# An antibody Fv against a bacterial FeoA family protein

An arginine projected from a helix of the target, a bacterial FeoA family protein, and in the starting model it met both an aspartate and a phenylalanine of the antibody. VH covered much of that helix, while VL reached a nearby strand. No binding measurements were used here, and every structure and effect was predicted.

Target sequence: MRKRTGKPCTESPAYSGRIKLIEATIGEKYIVESIDKDDPSILRKLCSMGILPGVEVIVRRKQPTIIFEVYHSRFAVDKLIGDKIYVKQLHSHS

Starting Fv: VH: QVQLQQSGPRLVRPSQTLSLTCAISGDSITNVMAHWSWIRQSPSRGLEWLGRTFYYLQWFNDYAVSVKSRITVNPDTSRNQFTLQLNSVTPEDTALYYCARYGLGPGGYTFDYWGQGTLVTVSS VL: QSALTQPASVSGSPGQSITISCTGTSSDVGGLNSVSWYQQHPDKAPKVLLYDVSKRPSGVSSRFSGSKSGNTASLTISGLQAEDQADYHCSSIGFDSILVFGGGTKLTVL

Predicted starting complex, target first:
């Protein structure tokens, strides 16, 4: 008997679609998928600014620093901090 | 519904440590979308943010420069509460003390839940 | 560290509009959109009125609006009512992740 229409996806969505913040398309909505935990001082700064997995972000500019918005709050980070942020595309239909 | 309930002494002598507790119901102190803060209010200074504790993978603290040499904010996960300790108090620390949740998310970055307030007097 | 500057008091008559300013620096109000406003009636804890400069939580009247220009955020109350008599506080978070409040503004409704 074939499974219902809800057959589980065989692809892992956790790998596909995850990119660094600098790689995001300017003006498009993304969701923070993960932040790098290796440097506690950077982790503290990201978390104190509310830059956490699950929040929505929009990149506005990439040069000379990365400027992005988290729920309309605007942040500027250098490449060192920006490389610690991974995002995933927000689907157009939510 | 999130509620913050404060407790602690209302009178503290100069040079002693002010200690207050904030008990959380309706949310977890380890909620990664929340920071747990202490704020005080006096007629001369208005509202003054003192510091916070928050959790993501590990515990972090941030403190206002004006008090950072004297302040500690400690979480207690087993009791779902957090404390303020302010050392070496003087009469200038007399104020109405609040604990508050700073919410992070689509509903805004705001102090969305507050304790009832504790008026602490520092006097001989 | 850097306190936000608000007028100590403002007043208006019922039906009028009033504006309360909140001035910070380029490293908090000017550089970020994390300005919030709180209304505080006597003997009560503050209650959030606006967030992200201009956003209203559910249940807050559209008579309350917010804006920002340069390093100054503004709260405007239109159609002033007696129950608007309260203290109003602005807050911001800076690039240093430190939260600051303004000195507060007492609104008197004449």
């Amino acid at each position: 008997m074939r499974k219902r229409t809800g057959k589980p996806c065989t692809e892992s969505p956790a790998y596909s679609g995850r990119i660094k913040l600098i790689e995001a398309t300017i003006g498009e909505k993304y969701i923070v998928e993960s932040i790098d935990k290796d440097d506690p001082s950077i982790l503290r700064k990201l978390c104190s600014m509310g830059i956490l997995p699950g929040v929505e972000v929009i990149v506005r500019r990439k040069q000379p620093t990365i400027i992005f918005e988290v729920y309309h709050s605007r942040f500027a980070v250098d490449k060192l901090i920006g490389d610690k942020i991974y995002v995933k595309q927000l689907h157009s239909h939510s | 519904q999130v509620q913050l309930q404060q407790s602690g002494p209302r009178l503290v002598r100069p040079s002693q440590t002010l200690s207050l507790t904030c008990a959380i119901s309706g949310d977890s102190i380890t909620n990664v979308m929340a920071h747990w803060s202490w704020i005080r209010q006096s007629p001369s200074r208005g509202l003054e943010w003192l510091g916070r504790t928050f959790y993501y993978l590990q515990w972090f603290n941030d403190y206002a420069v004006s008090v950072k040499s004297r302040i500690t904010v400690n979480p207690d996960t087993s009791r779902n509460q957090f404390t303020l300790q302010l050392n070496s108090v003087t009469p200038e620390d007399t104020a109405l003390y609040y604990c508050a949740r700073y919410g992070l998310g689509p509903g805004g970055y705001t102090f969305d839940y507050w304790g009832q307030g504790t008026l602490v007097t520092v006097s001989s | 560290q850097s306190a936000l500057t608000q007028p100590a008091s403002v007043s208006g008559s019922p039906g009028q509009s009033i504006t309360i300013s909140c001035t910070g620096t380029s490293s908090d109000v000017g550089g970020l959109n994390s300005v919030s406003w709180y209304q505080q009636h006597p003997d009560k804890a503050p209650k959030v009125l606006l967030y992200d400069v201009s956003k209203r939580p559910s249940g807050v009247s559209s008579r309350f609006s917010g804006s920002k220009s340069g390093n100054t955020a503004s709260l405007t109350i239109s159609g002033l009512q007696a129950e608007d008599q309260a203290d109003y506080h602005c807050s911001s978070i800076g690039f240093d992740s430190i939260l600051v409040f303004g000195g507060g503004t007492k609104l008197t409704v004449l």

Numbering is sequential along each chain. Antibody residues carry a VH or VL prefix, and unprefixed residues belong to the target. Each mutant was built on and compared with the reference, the best design up to that point.

## CDR-H3 and CDR-L1

VH Y102F removed the hydroxyl from a CDR-H3 tyrosine that had no persistent contact with the target. The mutant was predicted to bind far more tightly and became the reference. The phenylalanine made no lasting contact either, but the interface shifted: the VH P106 backbone hydrogen-bonded to H72, VL Y51 met H72, VL I93 replaced VL L32 against F75, and VL D52 lost its bond to S73. The effect was probably indirect, perhaps through the seating of the loop.

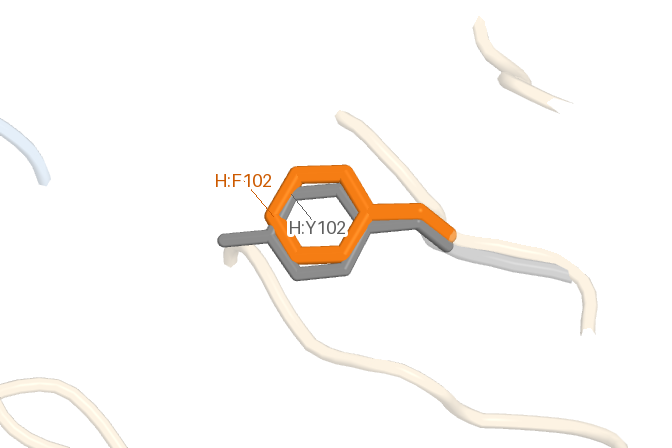
VH Y102F, old side chain gray and new orange, with no target residue (blue in other close-ups) near enough to draw. Dashes in these pictures mark polar contacts in a single prediction; some don't hold up in repeat predictions, and the text doesn't count them.

In CDR-L1, VL V29D placed an acid where valine had not engaged the target. It was expected to enhance affinity and was carried forward. The aspartate formed a salt bridge with R61, and VL N33 bonded to the R74 backbone, while VL Y51 and VL K55 left H72. Pairing with the strand's arginine was the likeliest source of the gain.

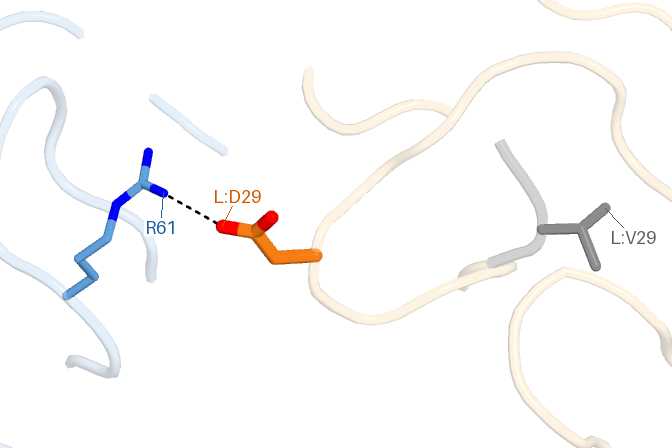
VL V29D beside target R61.

## CDR-H1 and CDR-H2

VH M33R replaced a methionine that only grazed L52 and V55. Predicted binding hardly moved, and the reference stood. The arginine brushed P53, V55 and Y71, apparently too lightly for its charge to matter.

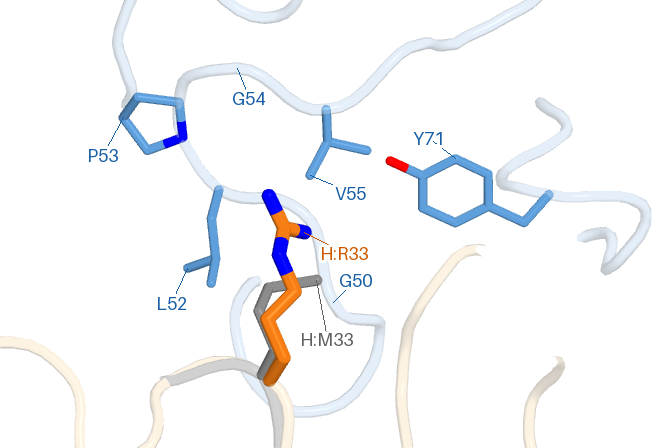
VH M33R with target L52, P53, V55 and Y71.

VH W59F shrank a CDR-H2 aromatic residue that lacked any stable target contact. This mutant was superior by the score and took over as the reference. The new ring also stayed off the target, although VH F54 now lay against R44 and the VH G108 backbone bonded to H72. A smaller ring may have let its neighbours settle, but no direct contact explained the result.

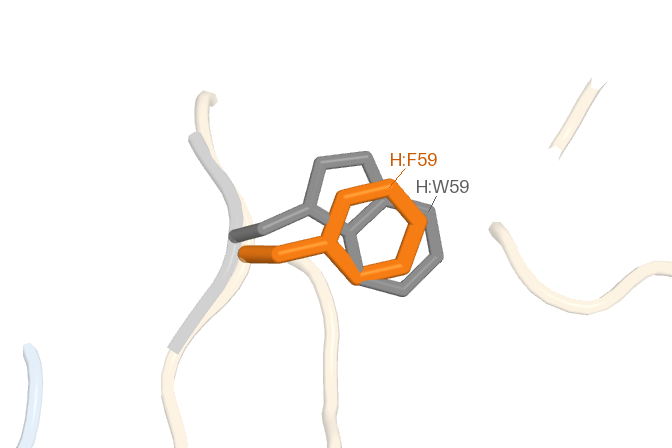
VH W59F, with no target residue within drawing range.

## The strand around F75 and the helix around R44

VL F95L altered a CDR-L3 residue that rested on I67, R74, F75 and A76 and shared a main-chain hydrogen bond with A76. Expected affinity was about the same, so phenylalanine stayed. Leucine lost I67 but kept the rest, while CDR-L1 gained backbone bonds to R74 and VL K68 brought a like charge near that arginine. The main-chain pairing, which needs no aromatic ring, may have mattered more than reaching I67.

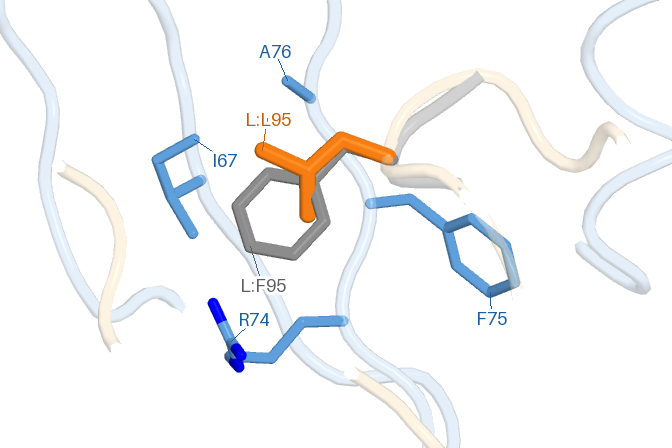
VL F95L against target I67, R74, F75 and A76.

VH N61Q lengthened an amide that had only fleeting contact with R44. By the score it was level with the reference and was not kept. Glutamine remained just as marginal to the arginine.

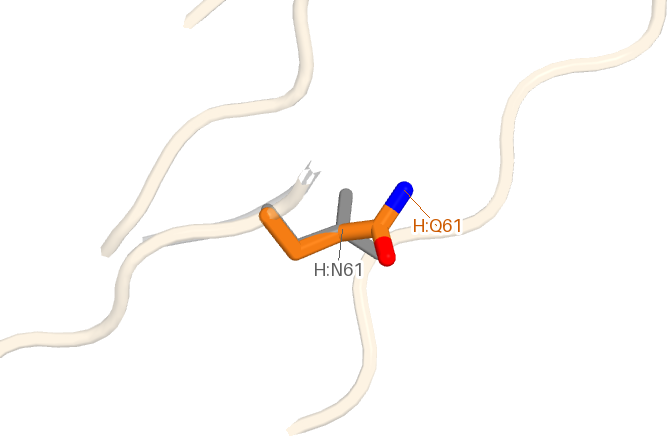
VH N61Q, with no target residue close enough to show.

Next door, VH F60R put a charge in place of a ring that lay across P40, L43 and R44 on the helix. The substitution was predicted to weaken binding greatly and was dropped. No reliable pose emerged, so its contacts could not be read. Plausibly, arginine both gave up nonpolar packing and brought positive charge too near R44.

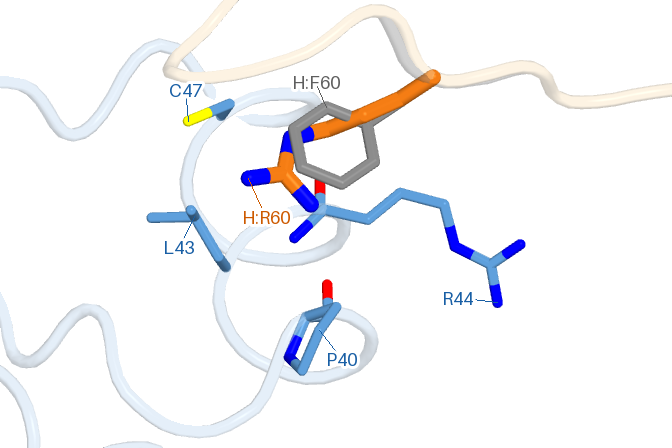
VH F60R overlaid on the reference pose, with target P40, L43, R44 and C47.

## The light-chain loops

VL D52P exchanged a CDR-L2 aspartate that touched H72 and hydrogen-bonded to it. The mutant was predicted to bind about as tightly, leaving the reference in place. Proline still leaned on H72 without the bond. The VH G108 bond to H72 also went, as did the contacts of VH Y109 with V70 and H72, suggesting that none was essential.

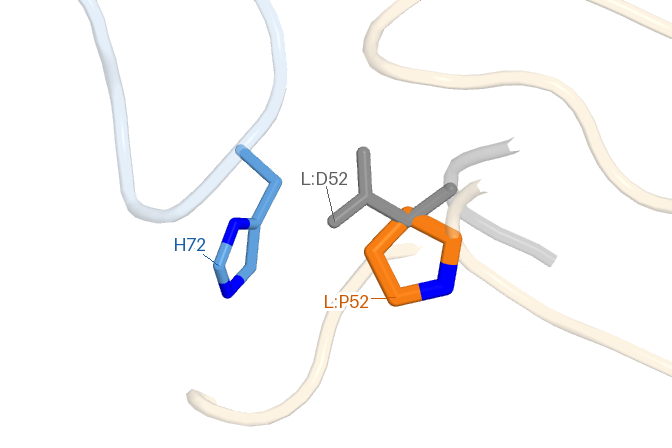
VL D52P next to target H72.

VL D96R reversed the charge of a CDR-L3 residue whose backbone bonded to K45. This was expected to reduce affinity, and the aspartate was retained. Arginine lost that bond and merely skimmed A76, though VL S97 gained a bond to the S48 backbone. The accompanying CDR-H3 losses matched those tolerated in VL D52P, so the likelier cause was local: the missing bond, or a positive charge near the target's lysine.

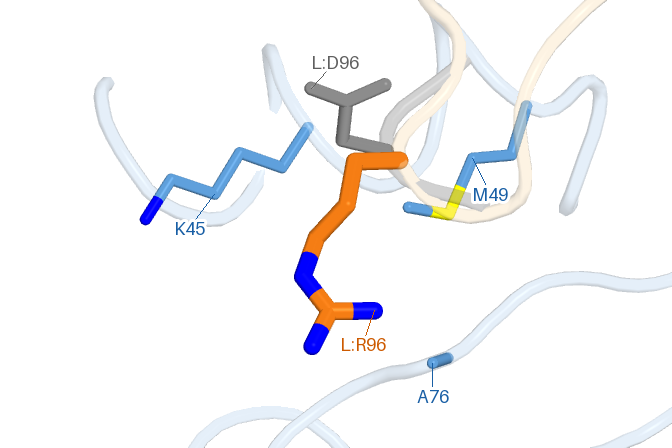
VL D96R with target K45, M49 and A76.

VL D29Y swapped the aspartate paired with R61 for a bulky, neutral ring. The mutant was predicted to bind more weakly and was set aside. Tyrosine reached A76 and VL K55 bonded to H72, but the salt bridge disappeared, along with the same CDR-H3 contacts. With both valine and tyrosine behind aspartate, this position appeared to reward negative charge.

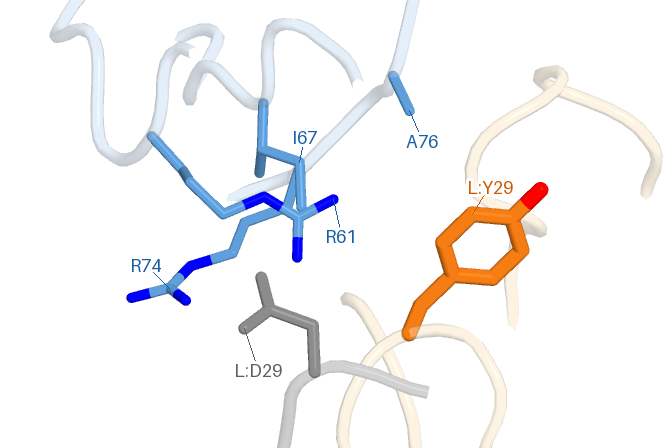
VL D29Y among target R61, I67, R74 and A76.

## CDR-H2 along the helix

VH N61W introduced a large ring where asparagine had scarcely reached R44. Modelled affinity was essentially unchanged, and asparagine stayed. Tryptophan engaged R44 no more than either amide had, implying that this side chain contributed little to the interface.

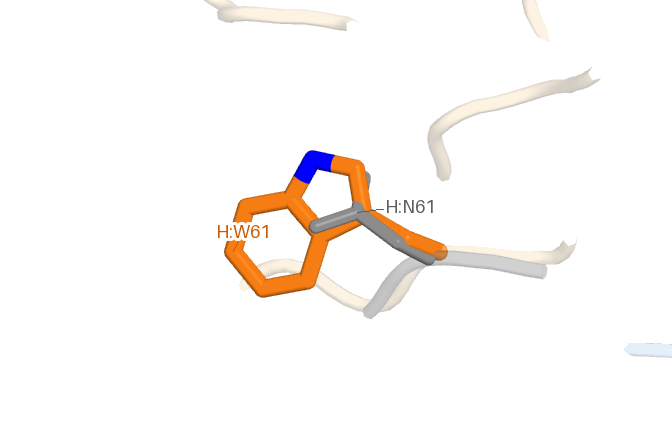
VH N61W, with no target residue near enough to appear.

VH F60L kept a hydrophobic residue at the position covering P40, L43 and R44. It was inferior by the score and was not adopted. Leucine held L43 and R44 and picked up C47, but no longer reached P40, and a few packing contacts shifted elsewhere. The penalty was smaller than for arginine, which suggested that nonpolar character helped and that the ring's breadth added something more.

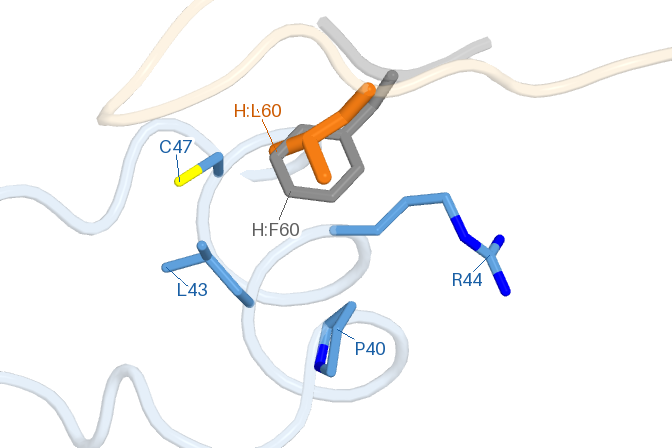
VH F60L against target P40, L43, R44 and C47.

## The segment from V70 to A76

VL F95Y added a hydroxyl to the ring that contacted I67, R74, F75 and A76. Predicted binding held steady, as did the reference. Tyrosine preserved all four contacts and the main-chain bond, so the hydroxyl seemed to be accommodated without being used.

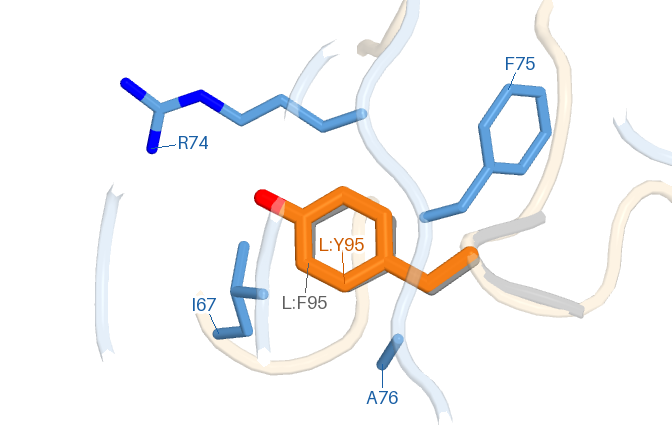
VL F95Y with target I67, R74, F75 and A76.

VL D52N neutralized the aspartate that bonded to H72. No real change in affinity was expected, and the substitution was left out. Like proline, asparagine touched the histidine without a hydrogen bond, further evidence that the charge was dispensable.

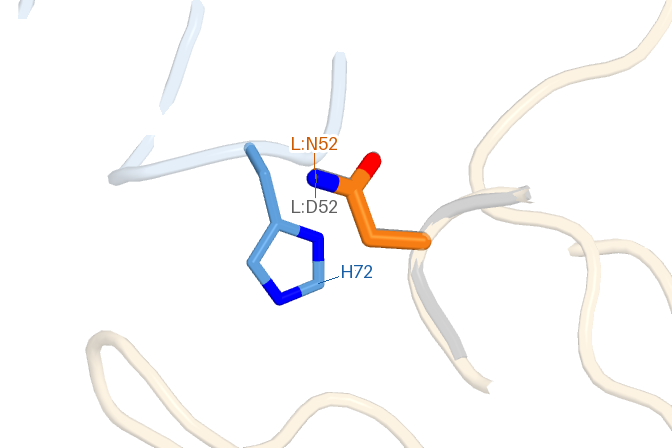
VL D52N beside target H72.

VH Y109S cut back a CDR-H3 tyrosine that bonded to the M49 backbone and spread over V70, H72, S73 and F75. The mutant was comparable by the score and did not displace the reference. Serine only brushed Y71, and H72 lost its bonds to VH G108 and VL D52. New contacts from VH M33 to Y71 and VL K55 to H72 may have compensated, but they did not fully explain such tolerance.

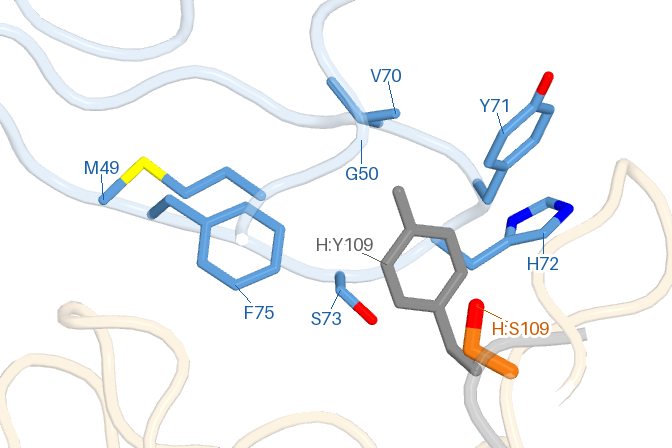
VH Y109S with target M49, V70, Y71, H72, S73 and F75.

## The interface as a whole

The best design combined VH W59F/Y102F with VL V29D and was predicted to bind far more tightly than the starting Fv.

Final Fv: VH: QVQLQQSGPRLVRPSQTLSLTCAISGDSITNVMAHWSWIRQSPSRGLEWLGRTFYYLQFFNDYAVSVKSRITVNPDTSRNQFTLQLNSVTPEDTALYYCARFGLGPGGYTFDYWGQGTLVTVSS VL: QSALTQPASVSGSPGQSITISCTGTSSDDGGLNSVSWYQQHPDKAPKVLLYDVSKRPSGVSSRFSGSKSGNTASLTISGLQAEDQADYHCSSIGFDSILVFGGGTKLTVL

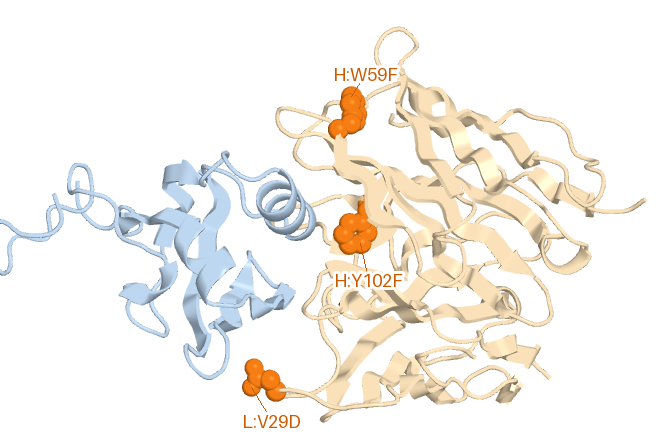
The final complex, target pale blue and antibody pale orange, with side chains changed from the start as orange spheres.

On the helix, the predictions favored a broad nonpolar ring, VH F60, across P40, L43 and R44. VH F54, VH Y56 and the salt bridge from VH D62 to R44 completed that patch, though none was varied. In the light chain, they favored the acids VL D29, opposite R61, and VL D96, near K45. Phenylalanine, tyrosine or leucine all served at VL 95, where the backbone paired with A76. Away from direct contact, phenylalanine was preferred to the larger starting residues at VH 59 and VH 102.

VH 33, VH 61, VL 52 and even the well-connected VH 109 were indifferent to the substitutions tried. The predictions argued against leucine at VH 60, against giving up either favored acid, and against arginine near the helix's basic residues, at VL 96 and above all at VH 60.